The target is general stress protein CsbD from Hyphomicrobiaceae.

Target sequence: MTDNAQAQKNTQTNTASPSGMRGEIEQKWGKFSHQEIRALKDNADLVSQVQSKYSLDHEEAKREVDAFANGRQL

Starting antibody Fv, each chain numbered sequentially: VH: QVQLVQSGAEVKKPGASVKVSCKASGYTFTSYAMHWVRQAPGQGLEWMGETSSNPDITTYNEKFKGKATMTRDTSTSTAYMELSSLRSEDTAVYYCTIKDNSAGGFDYWGQGTLVTVSS VL: DIVMTQTPLSLSVTPGQPASISCRSSQSLEDPDLSIGLEWYLQKPGQSPKLLIYKVSNRASGVPDRFSGSGSGTGFTLKISRVEAEDVGVYYCFQDSHDPNTFGGGTKLEIK

The two are predicted to dock like this:
């Protein structure tokens, strides 16, 4: 059971926090290499990569990324 | 179930080039970056580079810039590494491998491709 | 490029005794967000490398608990609490905290 993940998301709503976001990407999307995470430029890039790595259509990938980001920008 | 099957051994003369293939199966090819690792006879492992599902991201170990060119063909689920201007010190086994950062590290390796460069 | 320096280059261990292998990076592997991408591999003769430890201290699936990893910053250690015959081979550290990724030079473990 991963109750700690929910608590982390609640503490970061609507706050721009670039230093925490890449670590959360590592935890949520394990198919990214560290290099791929370091190279992400913005949320649109994240959508594109999640779409490709997880075989999602664009709308699905965008919904997942938007929910994950909760108003934050890379 | 995940398999990485590499092309067969090659014997080349100095100055030639070689293209090693690595065919992937058992997973979605675009999900994981493909890494290349070499091992010269009696020597240690050297990380050569990786290609990502982002088509513009390929990262090389500086030692192999200009020597190696790494590409992917998603339509055939195949990664390639081309070595140019071969010299005797390029004699090595070359591996392809993939990595899952959440489950560990390099858990799946190709069988290796021996490239021998001799006059 | 980050240089990963392993010590010792080789060691010979009586079965049942502990072994310790050190890996030192030329720069800190710490990152404000990402896990320290420090891994340990064992390569037995004629085989591809096998993952032992990832993210400094996590054992890969199927790896016996006699293997443990530790460290931070620039210094990392693999320990084998009781060496067994099947532990023979060459051990490599690996980092993916900096571009480009790099392996250590290797440490050969033999049984006395």
């Amino acid at each position: 059971m991963t109750d700690n993940a929910q608590a982390q998301k609640n503490t970061q709503t609507n706050t721009a926090s670039p230093s925490g976001m890449r670590g959360e990407i590592e935890q949520k999307w394990g198919k990214f290499s560290h290099q791929e995470i370091r190279a992400l430029k913005d949320n649109a890039d994240l959508v594109s990569q999640v779409q490709s790595k997880y075989s999602l259509d664009h709308e699905e990938a965008k919904r997942e990324v938007d929910a994950f980001a909760n108003g934050r920008q890379l | 179930q995940v398999q990485l099957v590499q092309s067969g051994a090659e014997v080349k003369k100095p100055g030639a080039s070689v293209k090693v293939s690595c065919k992937a199966s058992g997973y979605t090819f675009t999900s994981y970056a493909m890494h290349w690792v070499r091992q010269a006879p009696g020597q240690g492992l050297e990380w050569m580079g990786e290609t990502s599902s982002n088509p513009d991201i390929t990262t090389y170990n500086e030692k192999f810039k200009g020597k190696a060119t790494m590409t992917r063909d998603t339509s055939t689920s195949t990664a390639y590494m081309e070595l140019s201007s071969l010299r005797s010190e390029d004699t090595a086994v070359y591996y392809c491998t993939i990595k899952d950062n959440s489950a560990g590290g390099f858990d799946y390796w190709g069988q290796g491709t021996l490239v021998t460069v001799s006059s | 490029d980050i240089v990963m320096t392993q010590t010792p280059l080789s060691l010979s261990v009586t079965p049942g005794q502990p072994a310790s292998i050190s890996c030192r990076s030329s720069q800190s592997l710490e990152d404000p967000d990402l896990s320290i991408g420090l891994e340990w591999y064992l390569q037995k003769p004629g085989q591809s490398p096998k993952l032992l430890i990832y993210k400094v201290s996590n054992r890969a699936s199927g790896v016996p608990d006699r293997f443990s990893g530790s460290g931070s910053g620039t210094g990392f250690t693999l320990k084998i609490s009781r060496v067994e015959a099947e532990d023979v081979g060459v051990y490599y550290c690996f980092q993916d905290s900096h571009d480009p990724n790099t392996f250590g030079g290797g440490t050969k473990l033999e049984i006395k």

All structures and binding effects described here are computed predictions, not measurements.

## Variant 1: heavy 33 and 101

The starting design is the first incumbent. Heavy Ala33Lys replaces a residue that grazes target Glu36 and Lys53, while heavy Asn101Phe replaces one that hydrogen-bonds to the target backbone at Gly30 and Phe32. The pair yields a binder predicted to grip far less firmly than the incumbent.

No reliable pose emerges. The larger side chains may not fit, but neither can be blamed individually.

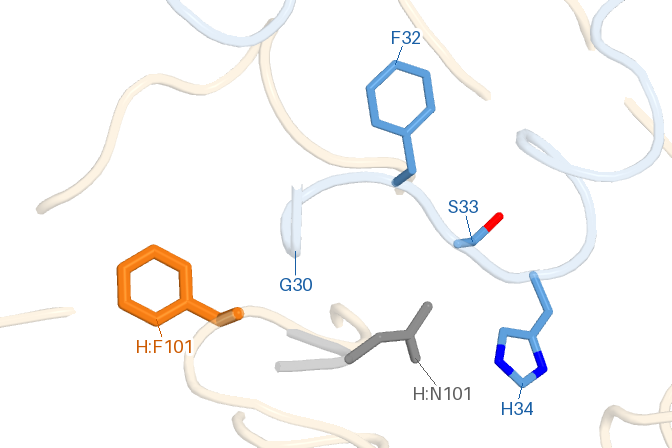
Heavy Asn101Phe overlaid on the earlier pose, with the old side chain gray, the new one orange, and target Gly30, Phe32, Ser33 and His34 blue. Here and below, any dashes link polar atoms that lie close in one sampled model; the text follows the consensus of the predictions, so the two can differ.

## Variant 2: light 99

Light Asp99Ser changes a CDR-L3 residue that rests against target Gln35 and forms a salt bridge with target Arg38. This variant is predicted to bind about as tightly as the incumbent, which stays.

Serine loses the salt bridge and only brushes target Gln35, which also loses contact with heavy Thr59. The charge pair appears dispensable, though new contacts elsewhere may compensate.

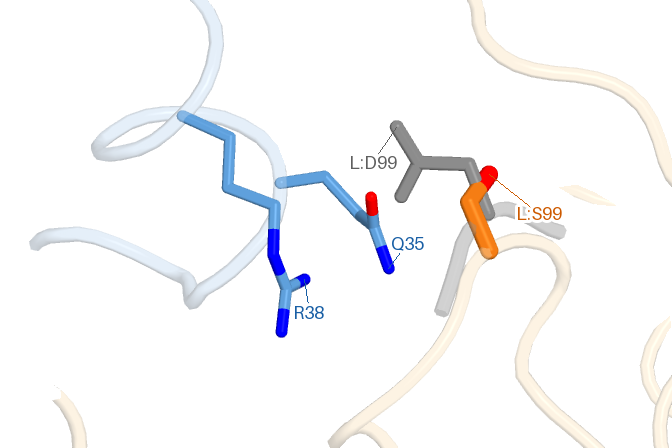
Light Asp99Ser beside target Gln35 and Arg38.

## Variant 3: heavy 31

Heavy Ser31Asn enlarges a CDR-H1 residue that nestles against target Lys31 and Lys53, hydrogen-bonding to both. The swap is expected to weaken binding.

Asparagine keeps the packing and the bonds to target Lys53, but loses the bond to target Lys31. Serine's short hydroxyl side chain probably suits this spacing better than an amide.

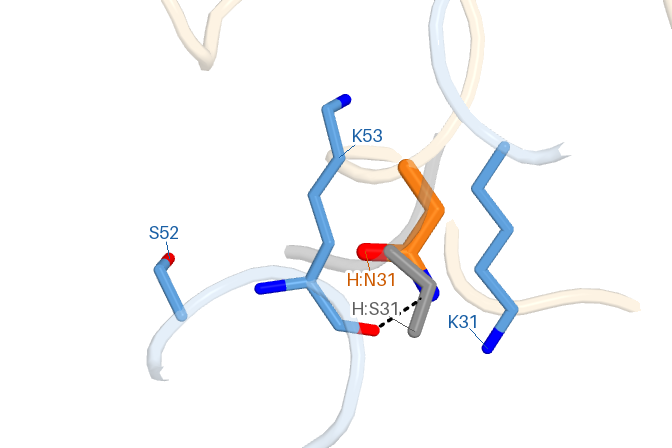
Heavy Ser31Asn with target Lys31, Ser52 and Lys53.

## Variant 4: heavy 107

Heavy Asp107Ala removes a charge from a CDR-H3 position that has no lasting contact with the target. The predicted call is better, and this variant becomes the incumbent.

Alanine makes no lasting contact either, and heavy Asn101 loses its bonds to target Gly30 and Phe32. The contacts do not explain the gain.

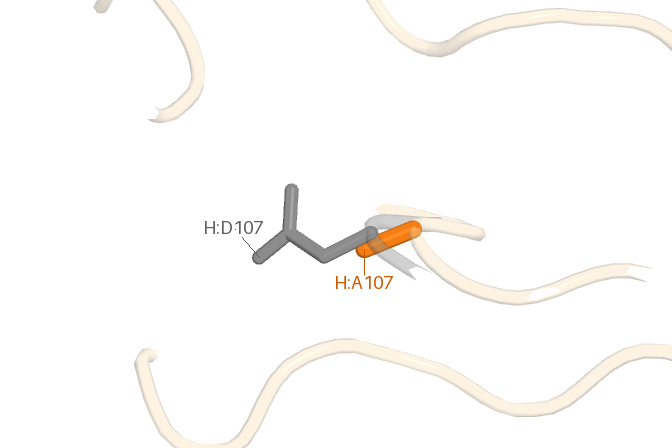
Heavy Asp107Ala, with no target residue near enough to draw.

## Variant 5: heavy 101 and 103

Heavy Asn101Gly and Ala103Asn alter CDR-H3, where the old asparagine now only skims target Gly30 and Lys31 and the alanine has no stable contact. They yield a binder modelled to grip far less firmly than the incumbent.

Neither new residue gains a contact, while heavy Thr30 loses its bond to target Ser52 and light Asp99 its salt bridge. A change in loop shape may disturb the wider interface.

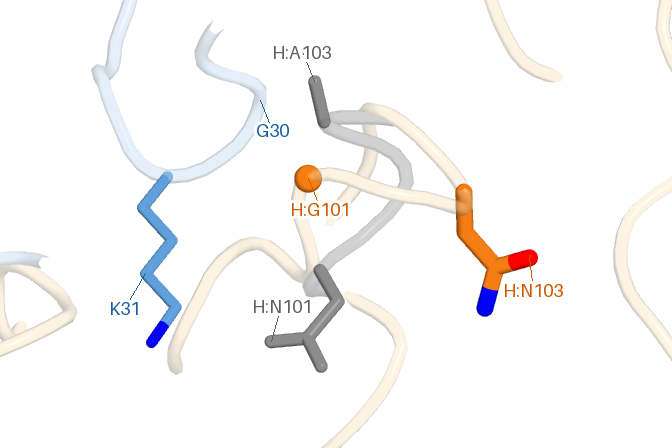
Heavy Asn101Gly and Ala103Asn near target Gly30 and Lys31.

## Variant 6: heavy 30, light 33 and 96

This variant combines heavy Thr30Ser with light Asp33Thr and Asp96Tyr. Heavy Thr30 bonds to the target backbone at Ser52, light Asp33 lies against target Ser19 and Gly20, and light Asp96 bonds to target His34 and Arg38. It is predicted to bind far less tightly than the incumbent.

The pose shifts. The new serine disengages, the threonine makes only glancing contacts, and the tyrosine leans on target His34 without hydrogen bonds. Lost polar anchors are a likely cause, though no swap is isolated.

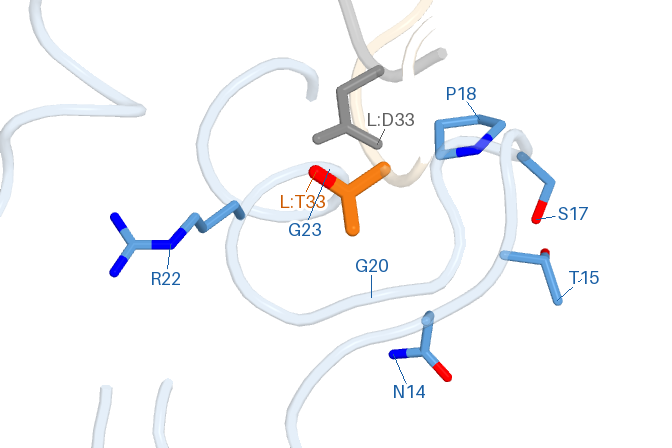
Light Asp33Thr near target Pro18, Gly20, Arg22 and Gly23.

## Variant 7: light 33 and 35

Light Asp33Glu and Ser35Arg lengthen CDR-L1 residues that hydrogen-bond to the target's Gly20 backbone and Glu26, respectively. Together they are expected to weaken binding greatly.

Glutamate moves onto target Arg22. Arginine keeps only the backbone bond to target Glu26 and forms no salt bridge. The pose shifts and heavy Thr30 and Ser31 lose bonds, suggesting that complementary charges help little when the side chains are too long.

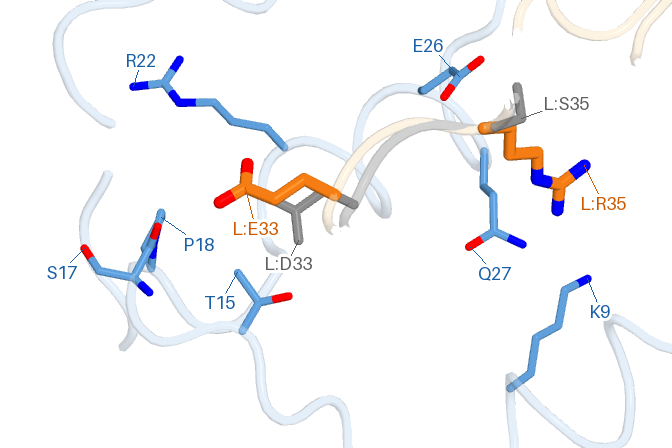
Light Asp33Glu and Ser35Arg near target Arg22, Glu26 and Gln27, with the old binder overlaid on the new pose.

## Variant 8: heavy 99, 101 and 103

Heavy Lys99Gly joins heavy Asn101Gly and Ala103Asn. Of the old residues, only the asparagine reaches the target, faintly, at Gly30 and Lys31. The computed call is better, and all three swaps enter the incumbent.

Heavy Asn103 now sits against target Gly30 and bonds to it backbone to backbone. Only heavy Lys99Gly separates this design from variant 5, so it accounts for the reversal in this context, despite making no stable contact. Removing the lysine plausibly lets the loop settle differently.

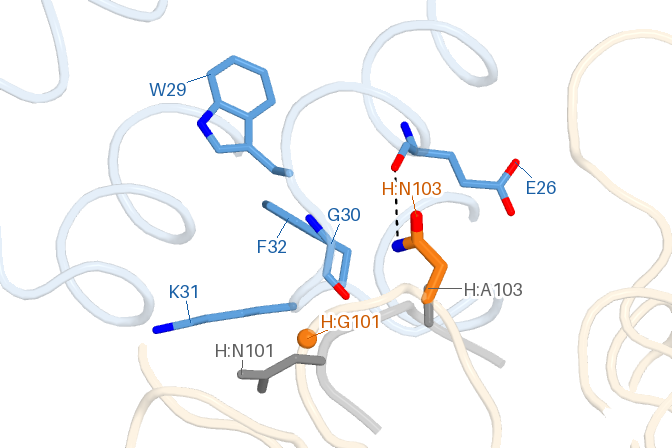
Heavy Ala103Asn and Asn101Gly with target Trp29, Gly30 and Lys31.

## Variant 9: heavy 102, light 97

Heavy Ser102Thr changes a residue that brushes target Gly30, and light Ser97Asn one whose backbone bonds to target Arg38. They yield a binder predicted to grip more firmly than the incumbent, and both are carried forward.

Heavy Thr102 gains a backbone-to-backbone bond with target Gly30, while light Asn97 keeps the existing bond. Branched threonine may steady the glycine-rich loop, although the swaps are not tested apart.

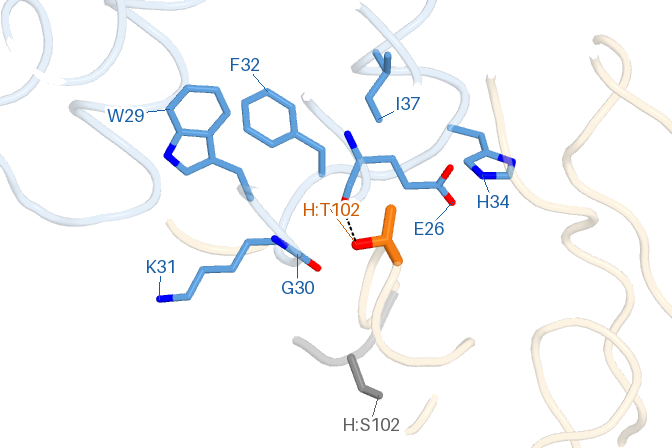
Heavy Ser102Thr near target Gly30, Lys31 and Phe32, with the old binder overlaid on the new pose.

## Variant 10: heavy 28

Heavy Thr28Ala trims a CDR-H1 residue that just reaches target Ser55. The variant is predicted to bind about as tightly as the incumbent and is not kept.

Alanine makes the same faint contact, so this peripheral side chain probably contributes little.

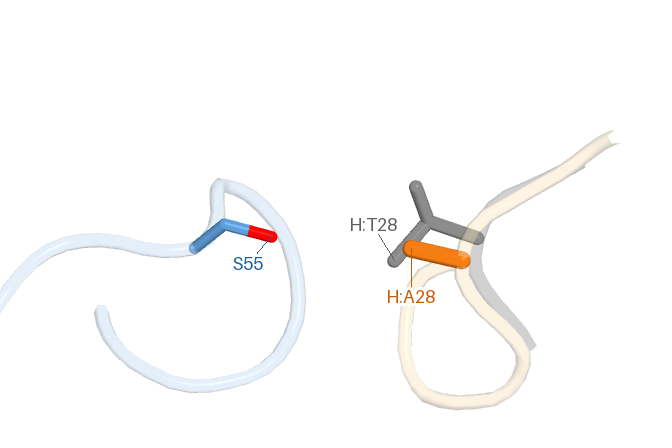
Heavy Thr28Ala beside target Ser55.

## Variant 11: heavy 31 and 57

Heavy Ser31Gln replaces the serine bonded to target Lys31 and Lys53, and heavy Ile57Leu changes a CDR-H2 residue that grazes target Gln49. The swaps are expected to weaken binding sharply.

Glutamine bonds to target Lys31, Ser52, Lys53 and Ser55, but its own backbone bond to target Lys53 is gone, as is the bond from heavy Thr30. A longer side chain may win contacts by displacing its neighbours, though the leucine could share the blame.

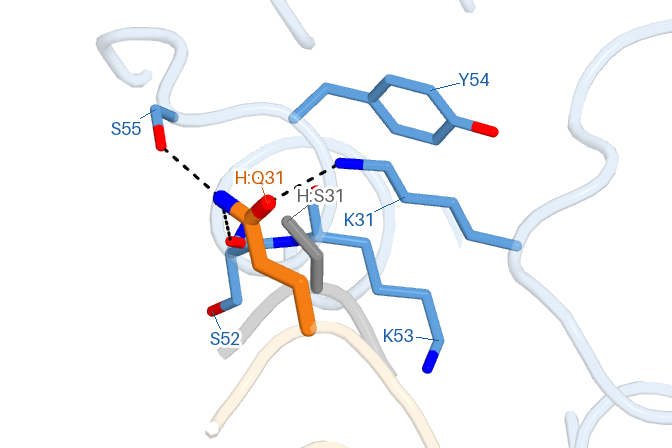
Heavy Ser31Gln with target Lys31, Ser52, Lys53 and Ser55.

## Variant 12: heavy 100, light 33

Heavy Asp100Glu lengthens a residue with no stable target contact, while light Asp33Leu replaces the aspartate bonded to the backbone of target Gly20. The predicted call is worse than the incumbent.

Glutamate skims target Gly30, and leucine lies against target Ser19 and Arg22. Leucine's side chain cannot hydrogen-bond and may suit this polar patch poorly, but its effect is not isolated.

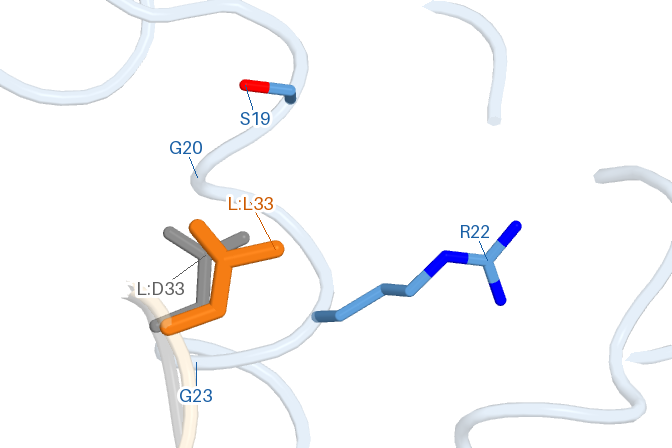
Light Asp33Leu with target Ser19, Gly20, Arg22 and Gly23.

## Variant 13: heavy 102, light 34

Heavy Thr102Gln replaces the residue bonded to target Gly30, and light Leu34Ser shrinks one tucked among target Arg22, Glu26, His34 and Ile37. This variant is modelled to bind far less tightly than the incumbent.

Glutamine disengages, and serine retains only target His34. Both the lost backbone bond and the lost nonpolar packing probably matter, and heavy Thr30 and Ser31 give up bonds too.

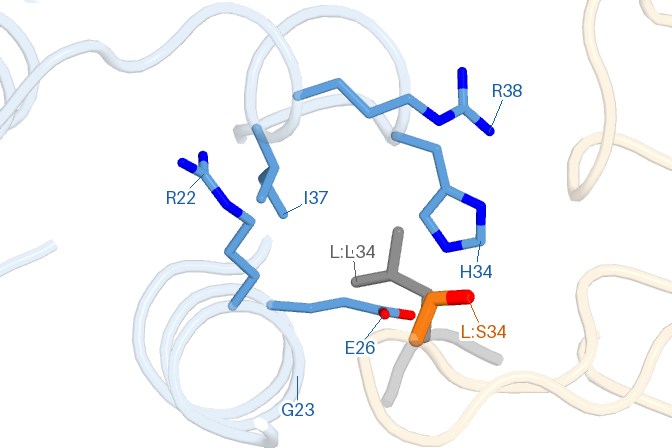
Light Leu34Ser among target Arg22, Glu26, His34 and Ile37.

## Variant 14: heavy 102, light 33

Heavy Thr102Asn and light Asp33Trp replace residues bonded to the target backbone at Gly30 and Gly20, respectively. They are expected to leave binding about as it is, so the incumbent stays.

Asparagine preserves the bond to target Gly30, while tryptophan packs against and bonds to target Ser19. This edge seems able to accept bulk, perhaps because a new hydrogen bond replaces the old.

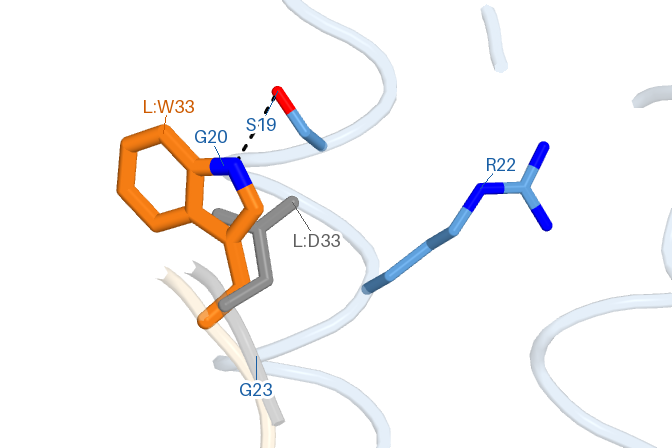
Light Asp33Trp with target Ser19, Gly20, Arg22 and Gly23.

## Variant 15: heavy 102, light 97 and 99

Heavy Thr102Gln comes with light Asn97Gln and Asp99Tyr. The old residues bond to target Gly30, Arg38 and Gln35, in that order. The computed call is far worse than the incumbent.

Light Gln97 adds a bond to target His34, but the tyrosine rests on target Gln35 without bonding, and heavy Glu50 releases target Ser33 and Gln35. Heavy Gln102 again disengages, making it a suspect, though it is never tested alone.

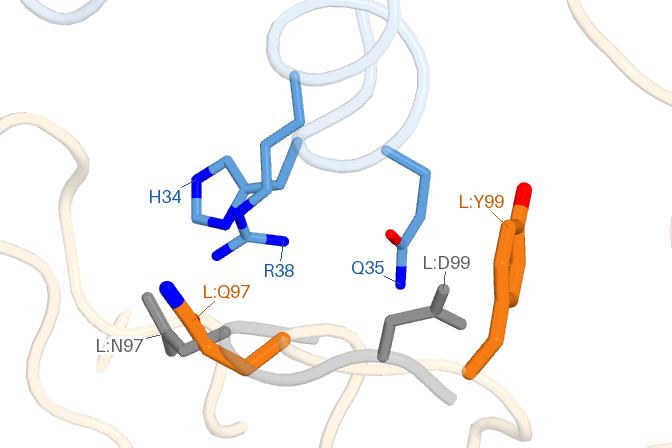
Light Asn97Gln and Asp99Tyr with target His34, Gln35 and Arg38.

## Variant 16: heavy 52 and 57, light 96

Heavy Ser52Ala and Ile57Val accompany light Asp96Trp. The serine bonds to target Glu36, the isoleucine grazes target Gln49, and the aspartate bonds to target His34 and Arg38. The swaps yield a binder predicted to grip far less firmly than the incumbent.

Alanine loses the bond to target Glu36, and valine has no lasting contact. Tryptophan covers target Ser33 and His34 but bonds to neither. As in variant 6, aromatic packing seems a poor substitute for polar contacts, although the other swaps cloud the comparison.

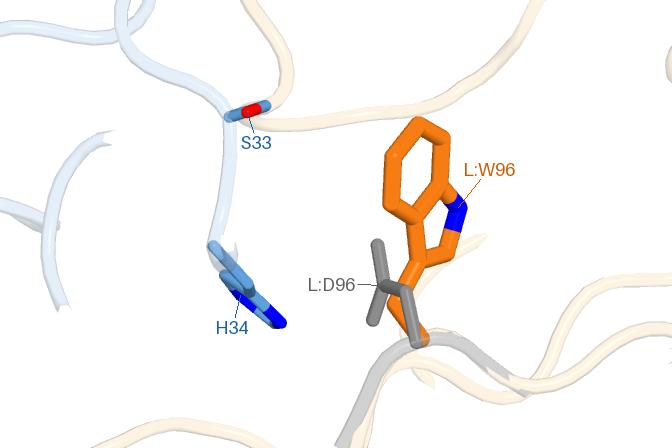
Light Asp96Trp beside target Ser33 and His34.

## Variant 17: heavy 102, light 34 and 96

Heavy Thr102Asn joins light Leu34Ile and Asp96Thr. The old threonine bonds to target Gly30, the leucine sits among target Arg22, Glu26, His34 and Ile37, and the aspartate bonds to target His34 and Arg38. The variant is predicted to bind about as tightly as the incumbent, which stays.

Asparagine keeps the backbone bond, and light Thr96 still bonds to both partners. Isoleucine touches only target Arg22 and His34, while light Asp99 regains its salt bridge. These modest swaps probably preserve enough of the original chemistry.

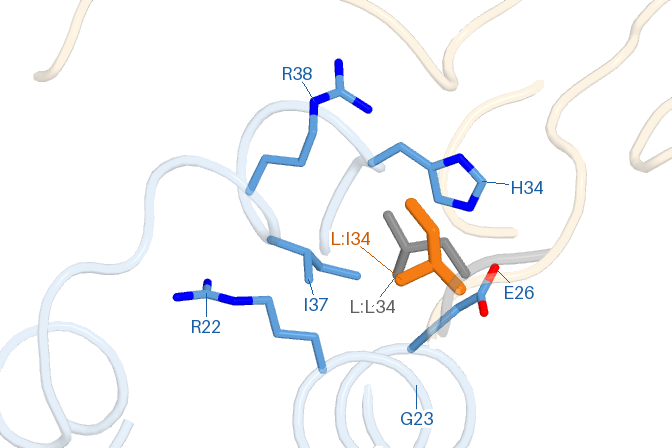
Light Leu34Ile among target Arg22, Glu26, His34 and Ile37.

## What the predictions favor

The best design is variant 9, predicted to bind far better than the start, with a confidently modelled interface. It carries heavy Lys99Gly, Asn101Gly, Ser102Thr, Ala103Asn and Asp107Ala, plus light Ser97Asn.

Final sequence: VH: QVQLVQSGAEVKKPGASVKVSCKASGYTFTSYAMHWVRQAPGQGLEWMGETSSNPDITTYNEKFKGKATMTRDTSTSTAYMELSSLRSEDTAVYYCTIGDGTNGGFAYWGQGTLVTVSS VL: DIVMTQTPLSLSVTPGQPASISCRSSQSLEDPDLSIGLEWYLQKPGQSPKLLIYKVSNRASGVPDRFSGSGSGTGFTLKISRVEAEDVGVYYCFQDNHDPNTFGGGTKLEIK

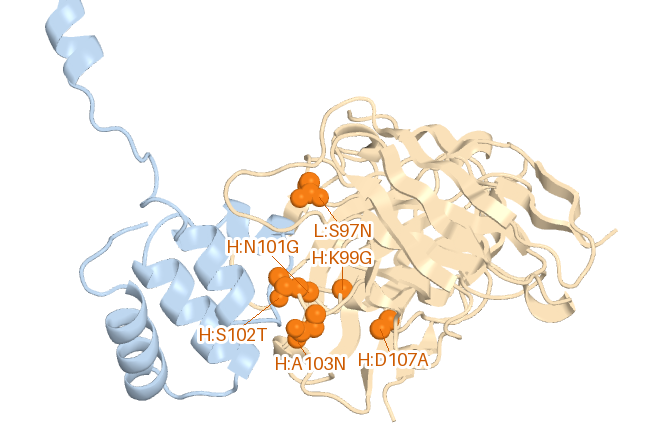
The final complex, with the target pale blue, the binder pale orange, and side chains that differ from the start as orange spheres.

The predictions favor compact polar side chains across most of this interface. Heavy Thr30 and Ser31 hold target Ser52, Lys31 and Lys53, while heavy Glu50 and Ser52 bond to target Ser33 and Glu36. Light Ser35 bonds to target Glu26, and light 96 suits a small hydrogen-bonding partner for target His34, such as aspartate or threonine. The main nonpolar need is at light 34, where leucine packs broadly and isoleucine appears tolerable.

Every predicted gain involves CDR-H3, including positions with no steady target contact. The favored loop has alanine at heavy 107, glycines at heavy 99 and 101, threonine or perhaps asparagine at heavy 102, and asparagine at heavy 103, bringing its backbone against target Gly30.

The predictions disfavor enlarging heavy Ser31, or making the heavy 101 and 103 swaps while keeping heavy Lys99. With less certainty, because the swaps come in combinations, they also disfavor bulk at heavy 33 and 101, glutamine at heavy 102, serine at light 34, arginine at light 35 and aromatics at light 96. Above all, they argue against adding side-chain bulk at the expense of the hydrogen bonds that position the binder.